The target is the ribonuclease VapC from Tetrasphaera, or possibly one domain of it. The site is a mostly helical surface with an adjoining loop, where alanines and larger nonpolar side chains lie among a few polar and charged ones.

Target sequence: MSWFIDSTIPIYAMRAESAWRPRCRAFLARAAAENRPLHCSVEALQEVLFHRLRRTSREQALAEVVALEASVVAHDFSLDVWRSARQLAAGGDLRGRDAIHAATALALGFTEIVSIDADFDGAPGLRRVNP

The binder is a nanobody, with this starting sequence: QVQLQESGGGLVQAGGSLRLSCAASEHISGDHVDGWFRQAPGKEREFVAAILEILGITYYADSVKGRFTISRDNAKRTQYLQMSSLKPEDTAVYYCAAGRHMFRFTRPENVDYWGQGTQVTVSS

All the structures and binding effects described here, however plausible, are computed predictions rather than measurements.

At the outset, D31 in the binder's CDR1 rests against target V66 and A67. In CDR2, I54 meets target A63 and E64, L55 meets M14, I57 and Y59 lie along the helix from L28 to A33, and the G56 backbone hydrogen-bonds to R25. In CDR3, H101 hydrogen-bonds to the backbone of target A70, while M102 and F103 settle around A32 and S71. Each step makes one or more swaps in the incumbent, the best design so far, and is judged against it.

Step 1 pairs I57V in CDR2 with R100L in CDR3, and is strongly disfavored by the calculation. In the incumbent, I57 lies against target L28 and A29, while R100 only grazes A70. The swaps shorten a nonpolar contact and remove a positive charge, but the variant has no reliable pose to show which matters.

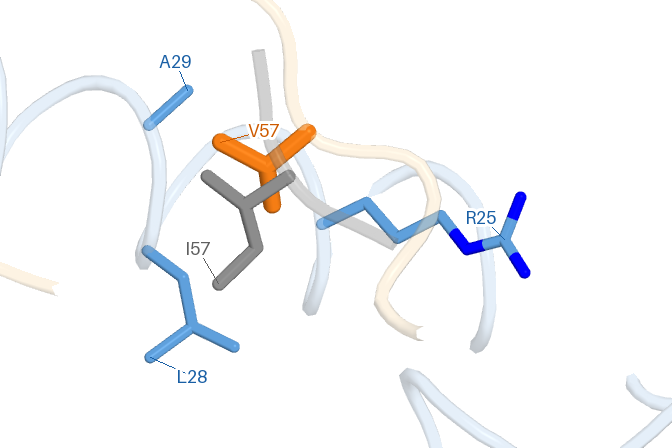
I57V beside target R25, L28 and A29, with the old side chain in gray, the new one in orange and target residues in blue. Dashes in these pictures mark polar contacts in a single prediction; the text goes by what most predictions agree on, which may be fewer bonds.

Step 2, Y59F in CDR2, is predicted to be harmful. Both rings cover target A29, A32 and A33, so the contacts do not explain the loss. Since only the hydroxyl is removed, it presumably contributes something even beside a patch of alanines.

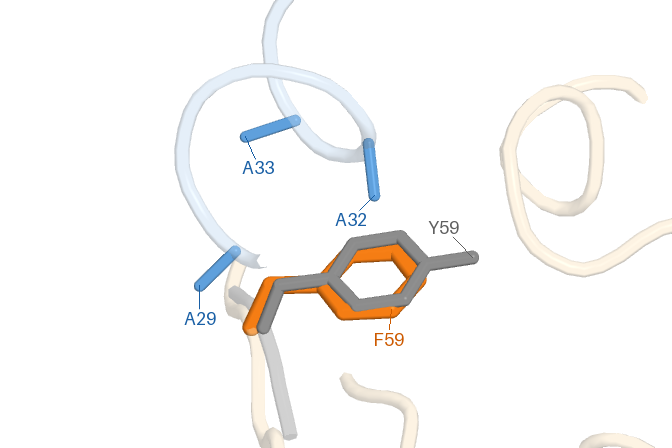
Y59F with target A29, A32 and A33.

In step 3, the CDR2 swaps L52R and I54V make the design much less likely to bind, by the model. L52 had only brushed target S71, and I54 had leaned on A63 and E64. The variant cannot be placed with confidence. A long, charged arginine may be hard to accommodate here, though the pair does not isolate it.

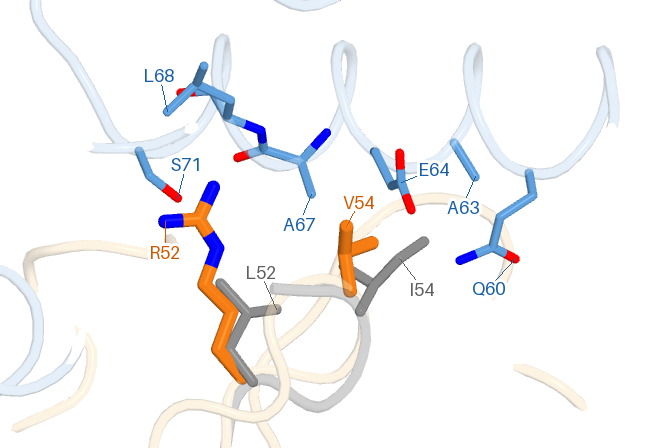
L52R and I54V laid onto the incumbent's pose, near target A63, E64, A67 and S71.

Step 4 makes the single swap I54L, which is predicted to be harmless but no help. The side chain moves from target A63 and E64 to A67 and L68. Binder L55 gains a backbone hydrogen bond to target R25 and F103 reaches target P37, while D31 loses A67. This looks like an even trade, and the incumbent stays.

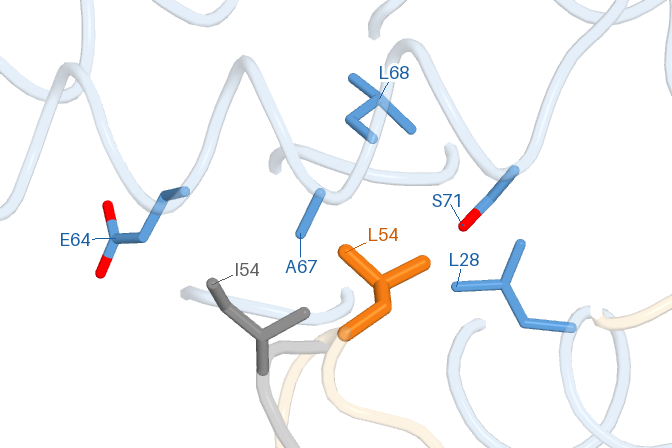
I54L with the old binder laid onto the new pose, near target E64, A67 and L68.

Step 5 combines L55E and G56R in CDR2, and the calculation heavily disfavors it. L55 had offered a nonpolar partner to target M14, and the G56 backbone had bonded to R25. No dependable pose emerges. Glutamate is a poor match for methionine, and arginine would both restrict the backbone and bring like charge toward R25, so either swap could be responsible.

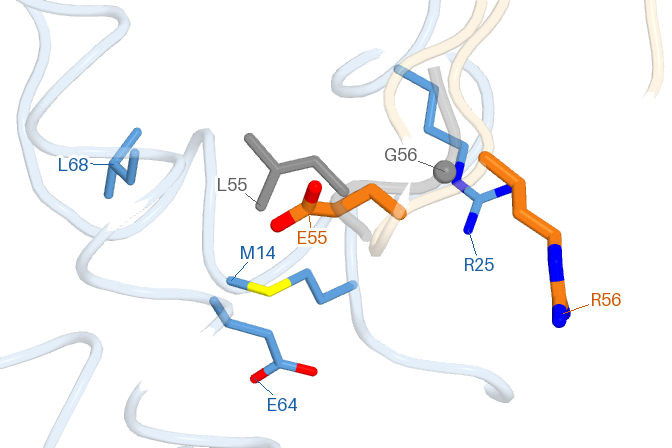
L55E and G56R laid onto the incumbent's pose, with target M14, R25, E64 and L68.

Step 6, Y59L with R104H in CDR3, is predicted to be harmful. Leucine still reaches target A29, A32 and A33, while histidine gives up a faint touch on N35. Elsewhere, binder I54 loses target A63, and G56 loses its bond to R25. Keeping local contacts does not guarantee that the rest of a loop keeps its own.

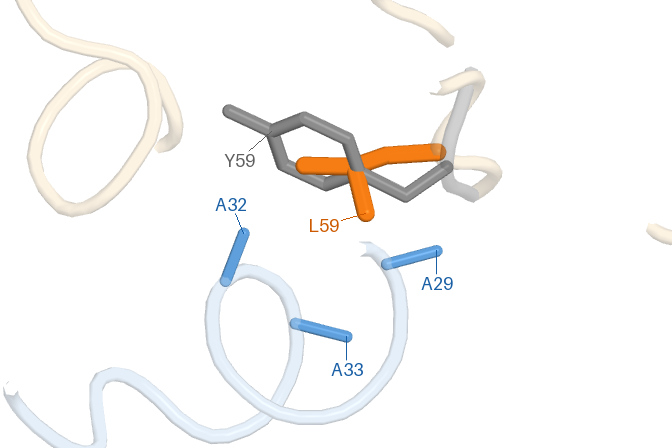
Y59L against target A29, A32 and A33.

With T106Y in CDR3, step 7 is far less likely to bind, by the model. The threonine sits just within reach of target A32, A33 and N35, and the tyrosine variant finds no convincing pose. A lightly touching position may have little room for a large ring.

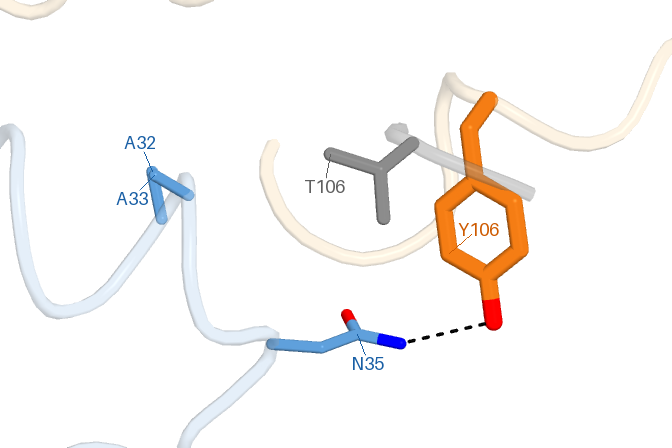
T106Y near target A32, A33 and N35.

Step 8 introduces H101S in CDR3 and is strongly favored by the calculation. Serine keeps the hydrogen bond to the backbone of target A70 and also nestles against that residue. Binder M102 gains a backbone hydrogen bond to target S71, and F103 leaves S71 while gaining R36 and P37. A shorter hydrogen-bonding side chain probably lets the loop sit closer to the helix. This design becomes the incumbent.

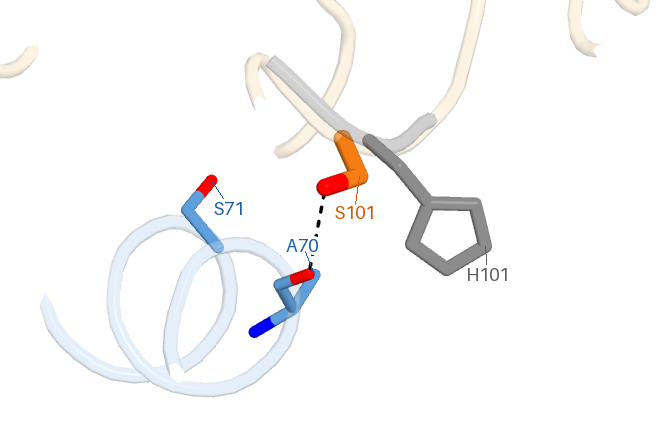
H101S beside target A70 and S71.

Step 9, F103I in CDR3, is predicted to be harmful. Phenylalanine lies across the target loop at N35, R36 and P37, whereas isoleucine meets A31, A32, N35 and L38. Binder M102 picks up target L28, but I57 loses R25 and S101 no longer presses against A70. A flat ring seems to suit this loop better than a branched chain.

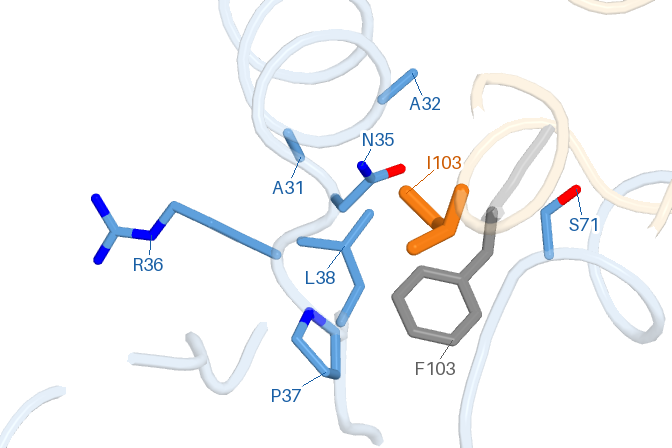
F103I among target A31, A32, N35, R36, P37 and L38.

The calculation strongly disfavors S101R, the swap of step 10. Arginine merely skims target A70, without serine's hydrogen bond. The bond from binder M102 to target S71 also goes, as does the contact of F103 with R36. Gains that came with serine are undone, which supports the idea that this position needs a small side chain.

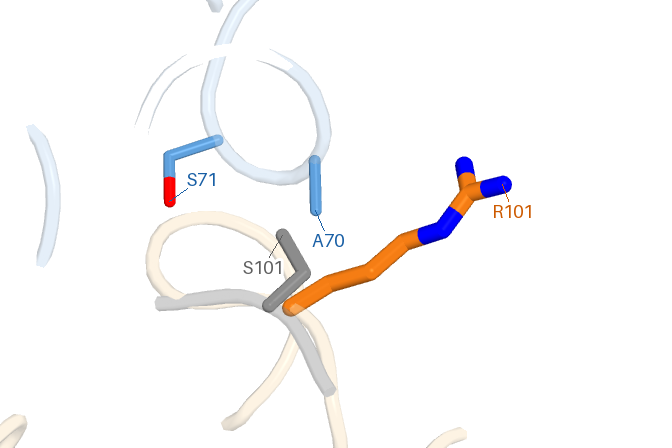
S101R beside target A70 and S71.

Step 11 joins I54V and I57V, and is predicted to be helpful. V54 keeps target E64 but releases A63, and V57 keeps L28 and A29 but releases R25. Binder L52 now meets target A67 and M102 meets L28, while D31 loses A67. Trimming CDR2 may let its neighbours settle in, though neither swap can take the credit alone. Both enter the incumbent. Their showing here casts suspicion on R100L and L52R in steps 1 and 3, although the surrounding design has since changed.

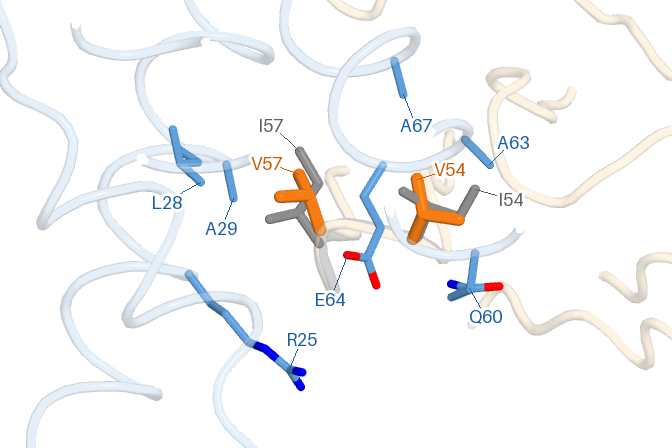
I54V and I57V with target R25, L28, A29, A63 and E64.

In step 12, M102L and F103I leave the design much less likely to bind, by the model. L102 retains target A32 and the backbone bond to S71, but lacks methionine's packing against L28 and S71. I103 meets target A31, A32 and N35 in place of R36 and P37, and binder L55 loses L68. Methionine's flexible reach may matter, but its effect is not separated from that of F103I.

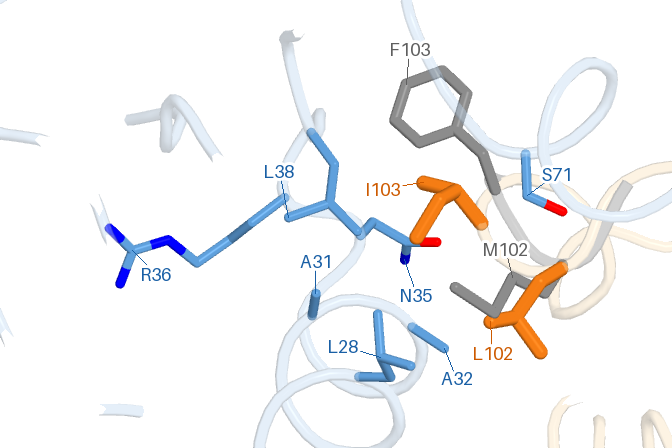
M102L and F103I near target L28, A32, N35, R36 and S71.

Step 13 changes all three CDRs with D31F, L52Q, V54F and T106Y, and is predicted to be very harmful. Binder F31 loses target A63 and finds no stable partner, while Q52 hardly reaches A67. F54 adds target A67 to E64, and Y106 replaces a hydrogen bond to N35 with simple packing. Binder H32 gains target A67, and L55 gains P10 and a backbone bond to R25, but L55 loses L68 and M102 loses its bond to S71. The new contacts apparently cannot repay the losses.

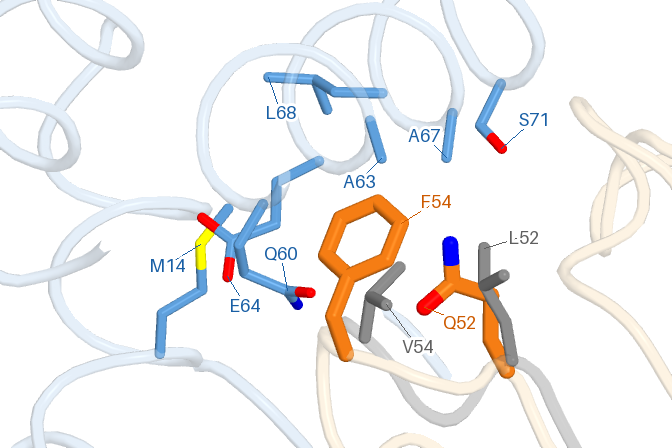
V54F and L52Q near target E64, A67, L68 and S71.

Step 14 brings together L52R, G56S, Y59L and F103W, a set sharply disfavored by the calculation. In the incumbent, L52 meets target A67, G56 grazes R25, Y59 covers the alanine patch and F103 rests on R36 and P37. The variant has no trustworthy pose, so contacts cannot assign the blame.

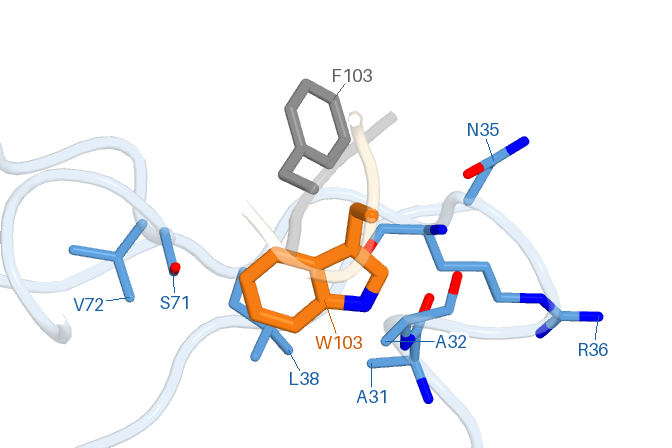
F103W laid onto the incumbent's pose, near target A32, N35, R36, L38 and S71.

Step 15 repeats F103I, now alongside the CDR2 valines, and it is predicted to be harmful. This time isoleucine leaves target R36 and P37 for S71 and V72. It lands differently than in step 9 but gives up the same loop residues, which suggests that they are what makes the ring valuable.

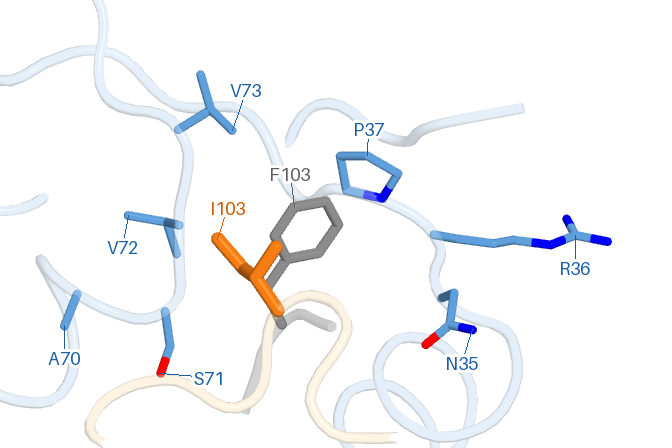
F103I with target R36, P37, S71 and V72.

Step 16 combines D31E, L52F, V57I and R107V, and the result is more likely to bind, by the model. Binder E31, longer than aspartate by one carbon, keeps target A63, adds E64 and hydrogen-bonds to Q60. F52 stays on target A67, I57 regains R25, and V107 in CDR3 only brushes N35, as arginine did. Binder L55 gains target P10 and L28, while M102 loses L28. The longer polar reach and fuller CDR2 packing are plausible causes, but no swap is isolated. All four are carried forward.

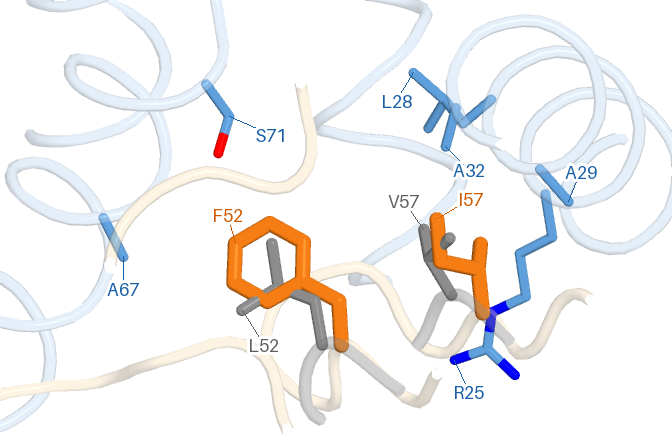
V57I and L52F with target R25, L28, A29 and A67.

Step 17, F52Y with V54I, is disfavored by the calculation. Y52 hydrogen-bonds to the backbone of target A67 instead of packing against it, and I54 adds M14 to E64. Binder E31 gains target A67, but L55 loses L68, M102 loses its packing on S71, and F103 loses N35. Extra bulk in CDR2 may unsettle the wider interface despite the new bond.

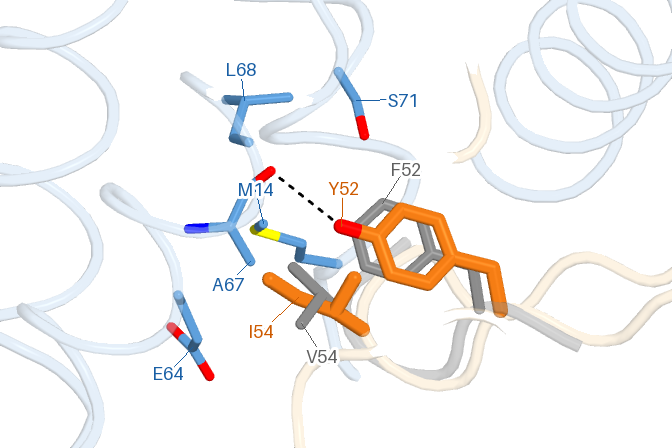
V54I and F52Y with target M14, E64, A67, L68 and S71.

The best design overall is the incumbent from step 16, which the calculation strongly favors over the start and models with a confident interface. It carries D31E, L52F, I54V, H101S and R107V, with position 57 back to isoleucine.

Final sequence: QVQLQESGGGLVQAGGSLRLSCAASEHISGEHVDGWFRQAPGKEREFVAAIFEVLGITYYADSVKGRFTISRDNAKRTQYLQMSSLKPEDTAVYYCAAGRSMFRFTVPENVDYWGQGTQVTVSS

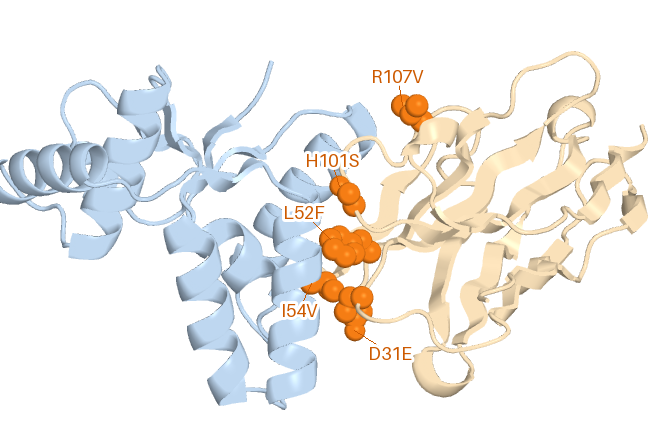
The whole final complex, with the target in pale blue, the binder in pale orange and side chains that differ from the start as orange spheres.

Against this target, the predictions favor a largely nonpolar CDR2 spread over the helices. Binder F52 sits on target A67, V54 on E64, and I57 on R25, L28 and A29. L55 reaches target P10, M14, L28 and L68, and its backbone bonds to R25. At binder position 59, over target A32 and A33, tyrosine is preferred to phenylalanine.

The clearest preferences are in CDR3: a small hydrogen-bonding serine at 101 against target A70, and phenylalanine at 103 across the target loop from N35 to P37. Between them, M102 packs against target A32 and bonds through its backbone to S71. Hydrogen bonds from binder E31 to target Q60 and from T106 to N35 complete the interface, though the choices at 31, 52, 54 and 107 won only in combination.

The predictions argue against a large residue at 101, isoleucine at 103 and tyrosine at 106. Less certainly, because the swaps came in groups, they also argue against replacing R100 and against putting charge at binder positions 52, 55 and 56.